# Designing a minibinder against a thioesterase domain-containing protein

The target is a thioesterase domain-containing protein from Pseudomonadota.

Target sequence: MTPPEPSTAGVPEGFARHPRRSPLTEPWEPIYFKATPEAYILGLRLAQAHTNSRGLIHGGLIAALADNAMGLSCSVKGGLSGIVTINLSVDYLGSAKIGQWLVFETTFTKVGGSICFAQCFVTADGEPCARANATFKIPNKKS

Starting binder: GVIRVAKVEKGPNGEELELRYEIDPDGRKIRIHAVYRGPDDEELQDAAMMAAFKFLREVKKEHPNSPVTLTEEYKDPDDSQ

Every structure and outcome here is computed, and none comes from a binding measurement.

## Strand 4 and helix 1 around target A35 and P37

The first variant, L70F, has far weaker predicted binding than the start. The binder's L70, on strand 4, rests against target A35, and their backbones share a hydrogen bond. With phenylalanine, no reliable complex emerges. A rigid ring may be too bulky where the two backbones come so close. The start remains the working design.

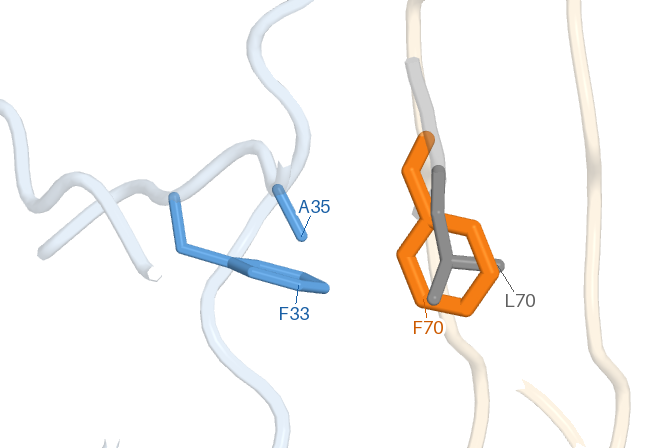
L70F laid onto the earlier pose beside target F33 and A35, with the old side chain gray, the new one orange and target residues blue. These views use one predicted model apiece and draw its polar contacts as dashes; some don't hold up in repeat predictions, and the text doesn't count them.

M50Q/L70W also ranks far lower. Before the swaps, M50 on the binder's helix 1 lies along the target loop of G79, L80 and S81; afterwards the binder has no dependable placement. Tryptophan at 70 fits the suspicion about rings, but this pair cannot separate crowding from the effect of a polar glutamine at 50.

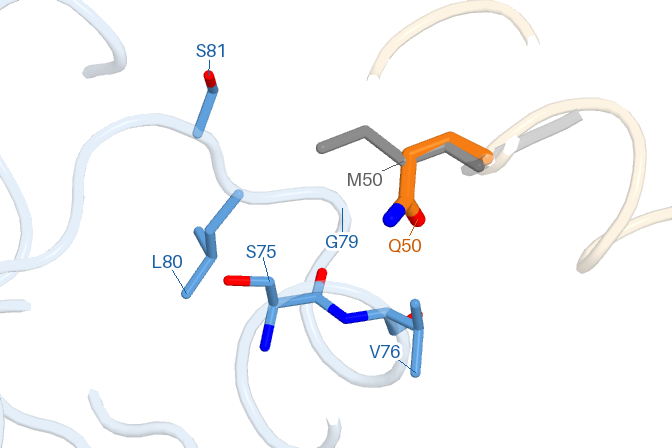
M50Q overlaid on the earlier pose, with target S75, V76, G79, L80 and S81.

With R57I, predicted affinity decreases sharply. The arginine reaches from helix 1 to hydrogen-bond with the backbone of target V76. Isoleucine is shorter and has no side-chain donor, so losing that bond is a plausible cause, though the variant's structure is too uncertain to confirm it.

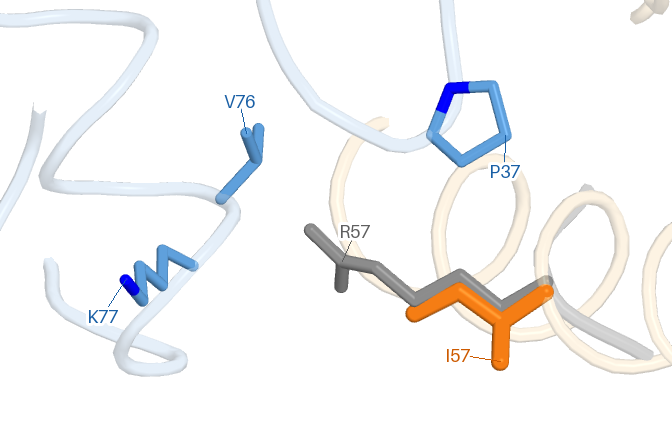
R57I placed on the earlier pose near target P37, V76 and K77.

V68F, on strand 4, gives higher predicted affinity and becomes the working design. Valine and phenylalanine both only graze target A35, T36 and P37, so the local contacts do not explain the gain. Elsewhere, binder R57 now meets target P37, binder T69 meets target G14, and binder L70 meets target F33. Target E13 loses both an unfavorable neighbor, binder D24, and a salt bridge to binder R31, while binder L56 leaves target T36. The ring seems to encourage a slightly different seating of the whole binder.

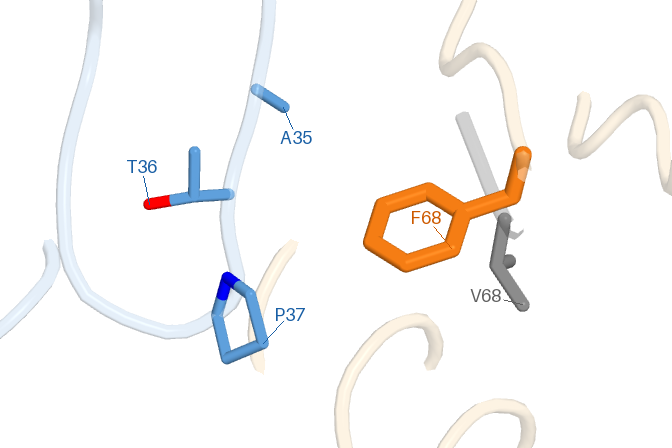
V68F beside target A35, T36 and P37, with the old binder laid onto the new pose.

For E43H/T71W, predicted binding is much weaker. Both binder positions are peripheral: E43 on helix 1 brushes target S81, and T71 on strand 4 brushes target A16. The variant cannot be placed on the target with any certainty. Tryptophan may need more room than there is, or the lost negative charge may matter; neither swap is tested alone.

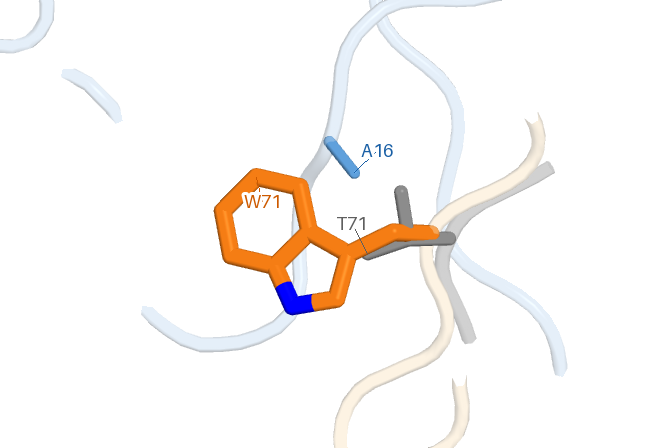
T71W superimposed on the earlier pose next to target A16.

Predicted affinity increases with F53Y/E72A, and both swaps join F68 in the working design. On helix 1, F53 sits among target A35, Y40 and V76. Tyrosine keeps those neighbors, adds target A39 and hydrogen-bonds to its backbone, a good use of a hydroxyl at the edge of a nonpolar patch. On strand 4, alanine keeps the glutamate's contacts with target P19 and F33 without bringing a charge to them. Binder T71 settles onto target A16, while binder M49 loses target L72 and V76. Either swap could supply the gain.

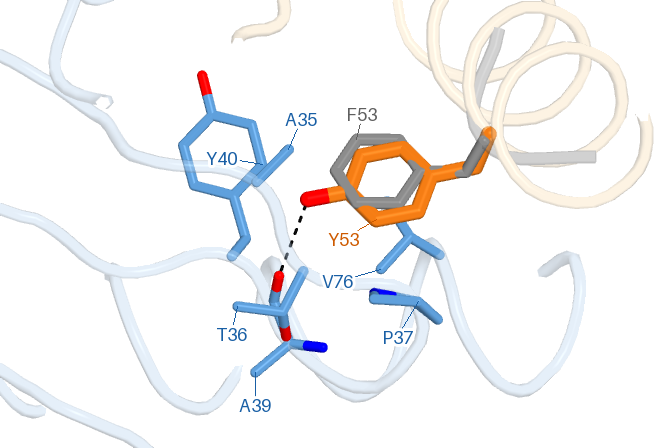
F53Y among target A35, T36, P37, A39, Y40 and V76.

## Strand 4 near target F33, and positions along helix 1

L70M leaves predicted affinity about the same and is not kept. In the working design, binder L70 touches target F33 and A35, while methionine retains only A35. A flexible chain apparently fits at a position where the ring-bearing variants fare badly.

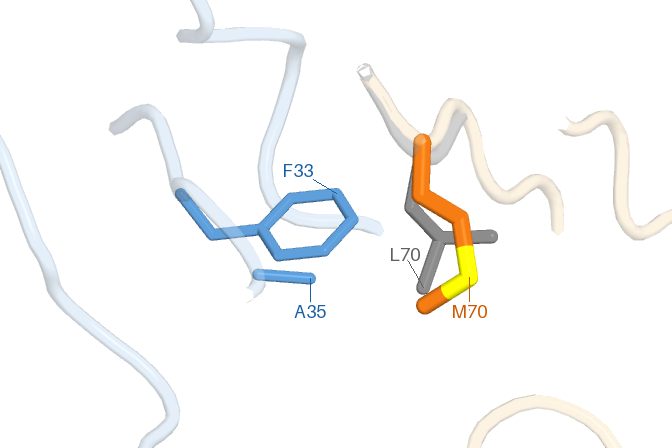
L70M next to target F33 and A35.

The charge reversal E62K ranks about level with the working design, which stays as it is. Neither side chain at this helix 1 position makes a lasting contact with the target, which probably explains the indifference.

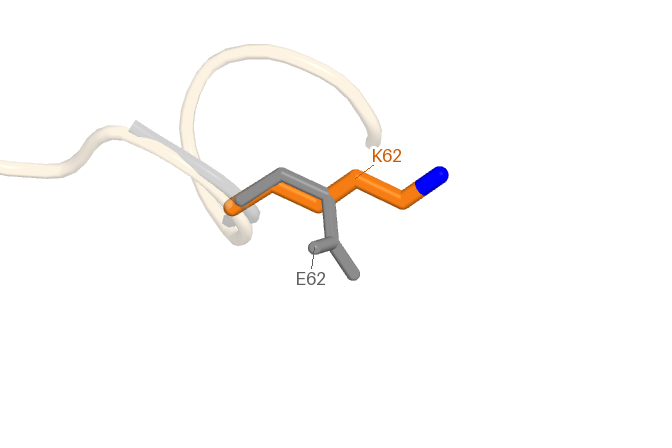
E62K, with no target residue close enough to be drawn.

F68V/L70M has lower predicted affinity. By now binder F68 lies against target P37, whereas valine only skims that residue and its neighbors. Binder M70 loses target F33 but makes the backbone hydrogen bond to target A35. Helix 1 contacts rearrange too: Y53 gives up packing with target A39 and Y40 and bonds to the backbone of target T36, D46 packs less with target S81, and L56 and K60 pick up target T36 and P37, respectively. Since L70M alone is neutral, removing the ring at 68 is the likely cause, in agreement with the earlier gain from V68F.

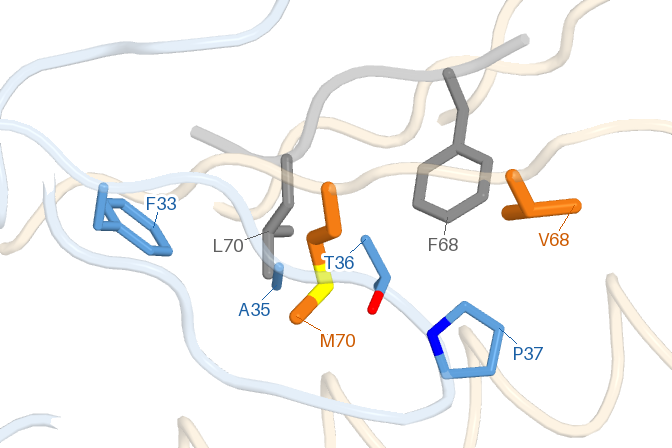
F68V and L70M with target F33, A35, T36 and P37.

With E43D/L70M, predicted binding is essentially unchanged. The shorter aspartate turns a glancing contact with target S81 into a hydrogen bond, and methionine here reaches both target F33 and A35, as leucine does. Binder E42 also gains a backbone hydrogen bond to target R20. Such bonds may bring little because they compete with water. Neither swap is carried forward.

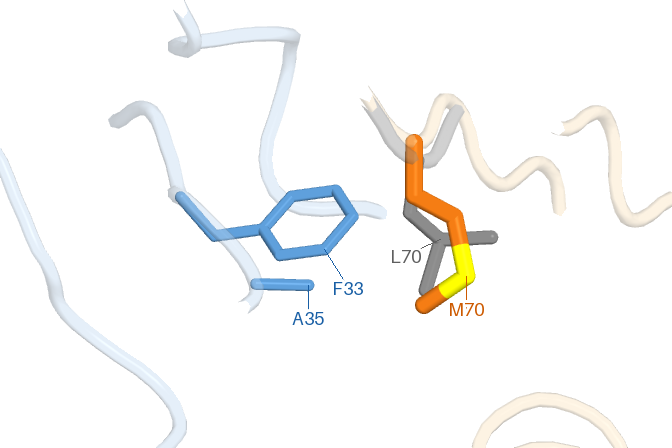
L70M in the E43D/L70M variant, beside target F33 and A35.

E42D/M50Q likewise ranks about the same and is set aside. On helix 1, aspartate preserves the salt bridge to target R20 but loses the glutamate's packing against it. Binder M50 lies against target G79 and L80; glutamine stays on G79 and hydrogen-bonds to target S75 and to the backbones of S75 and L80. This patch appears to accept polar partners in exchange for some packing, although the two swaps could be offsetting each other. The result also makes tryptophan the likelier culprit in M50Q/L70W, bearing in mind that the background differs.

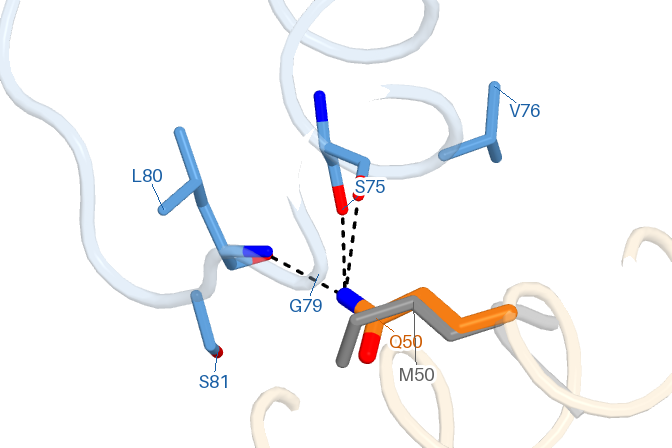
M50Q among target S75, V76, G79, L80 and S81.

## The end of strand 4 near target P19 and R20

Y74Q makes predicted binding weaker. The binder's tyrosine lies against target P19 and R20, while glutamine keeps just a faint contact with P19. Binder Q45 gains a contact with target R20, evidently without making up the difference. A broad aromatic face probably suits the proline ring and the long arginine side chain better than a small amide does.

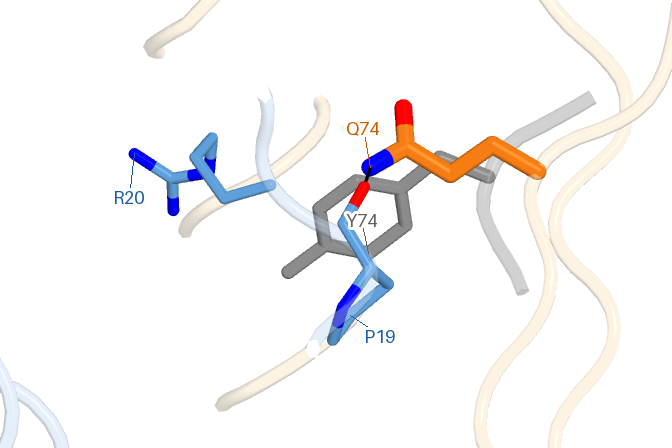
Y74Q beside target P19 and R20.

Predicted affinity is far lower for K29V/E73S. Binder K29, in a loop, forms a salt bridge with target E13, whereas E73 on strand 4 scarcely reaches target P19. The variant yields no trustworthy arrangement of the two chains. Valine cannot make the salt bridge, which is the obvious suspect, but the serine may contribute as well.

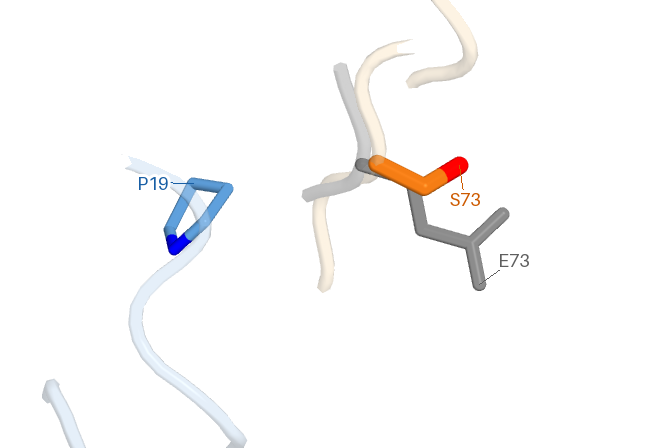
E73S next to target P19.

## Packing against the target loops at G79, P37 and P19

M50L/L70M produces no appreciable change in predicted affinity and is not adopted. Leucine at binder position 50 keeps target G79 and trades target L80 for V76, while methionine at 70 holds target A35 and lets go of F33. Both positions seem to tolerate more than one medium-sized side chain.

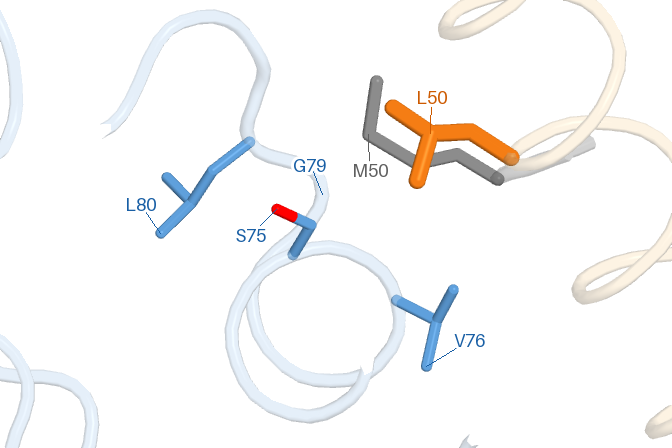
M50L with target S75, V76, G79 and L80.

F68W ranks far lower than the working design. Tryptophan rests on target P37 just as phenylalanine does, so the contacts leave the drop unexplained. Taken with the valine results, it suggests a narrow preference in size or shape, with valine too small and the double ring too large.

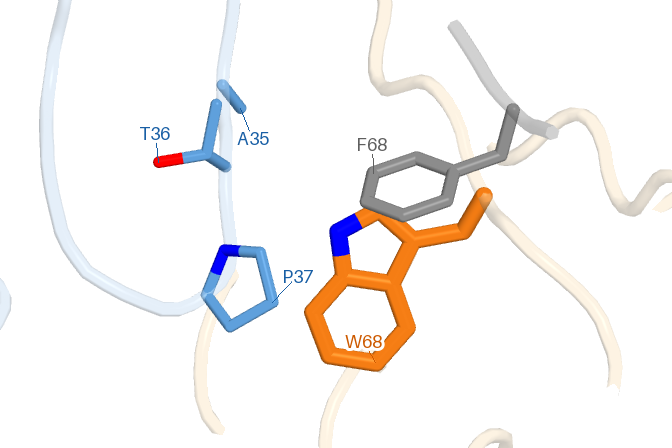
F68W beside target A35, T36 and P37.

With E73I/Y74K, predicted binding is much weaker. Binder E73 makes only marginal contact with target P19, while binder Y74 covers target P19 and R20, and the variant has no reliable bound structure. Lysine removes the ring and would put a positive charge near target R20. That reading agrees with Y74Q, but both variants that replace E73 fall steeply, so the glutamate may matter more than its contacts suggest.

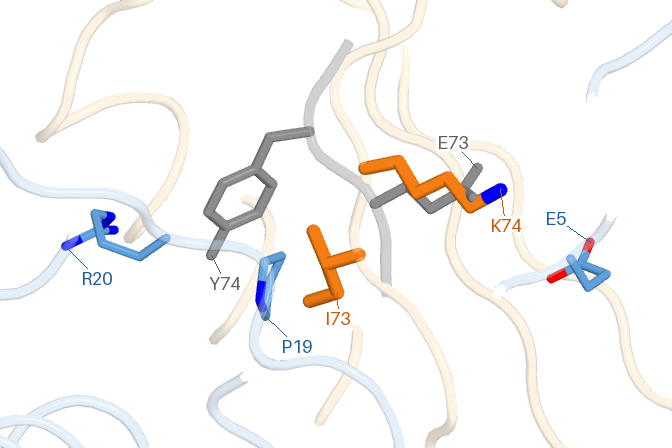
E73I and Y74K laid onto the earlier pose, with target E5, P19 and R20.

## What the target wants from a binder

The best design carries F53Y/V68F/E72A. It ranks far higher than the start, and its interface is predicted with confidence.

Final binder: GVIRVAKVEKGPNGEELELRYEIDPDGRKIRIHAVYRGPDDEELQDAAMMAAYKFLREVKKEHPNSPFTLTAEYKDPDDSQ

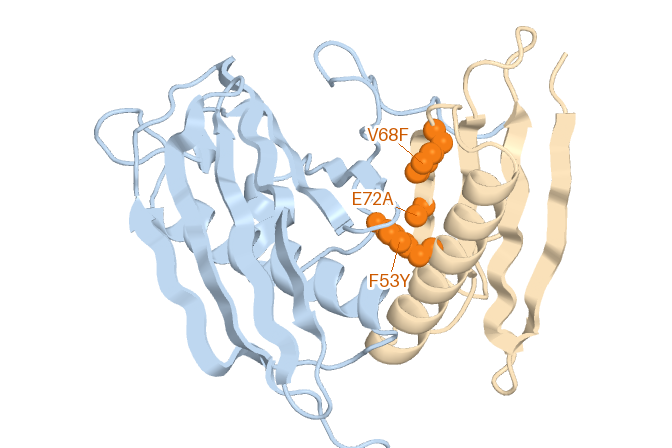
The whole final complex, with the target pale blue, the binder pale orange and the side chains that differ from the start as orange spheres.

The predictions favor a binder that presents helix 1 and strand 4 together, with aromatic rings at particular sites. Phenylalanine is preferred at 68, against target P37, and tyrosine at 74, against target P19 and R20. Tyrosine at 53, which combines packing with a hydrogen bond to the backbone of target A39, is favored together with alanine at 72, though their separate contributions are unknown.

Among the binder's polar residues, the predictions support keeping R57, which bonds to the backbones of target P37 and V76, and, less certainly, K29 opposite target E13, along with binder E73. Acidic side chains at 42 and 46 pair with target R20 in the final model, although D46 is never varied. Position 70 accepts leucine or methionine, and position 50 accepts methionine, leucine or glutamine in the combinations tried.

The predictions disfavor aromatic rings at 70, valine or tryptophan at 68, isoleucine at 57, loss of the ring at 74, and the E43H/T71W pair. Variants that add hydrogen bonds from positions 43 or 50 bring no predicted gain, which suggests that the fit of each side chain matters more here than simply adding polar contacts.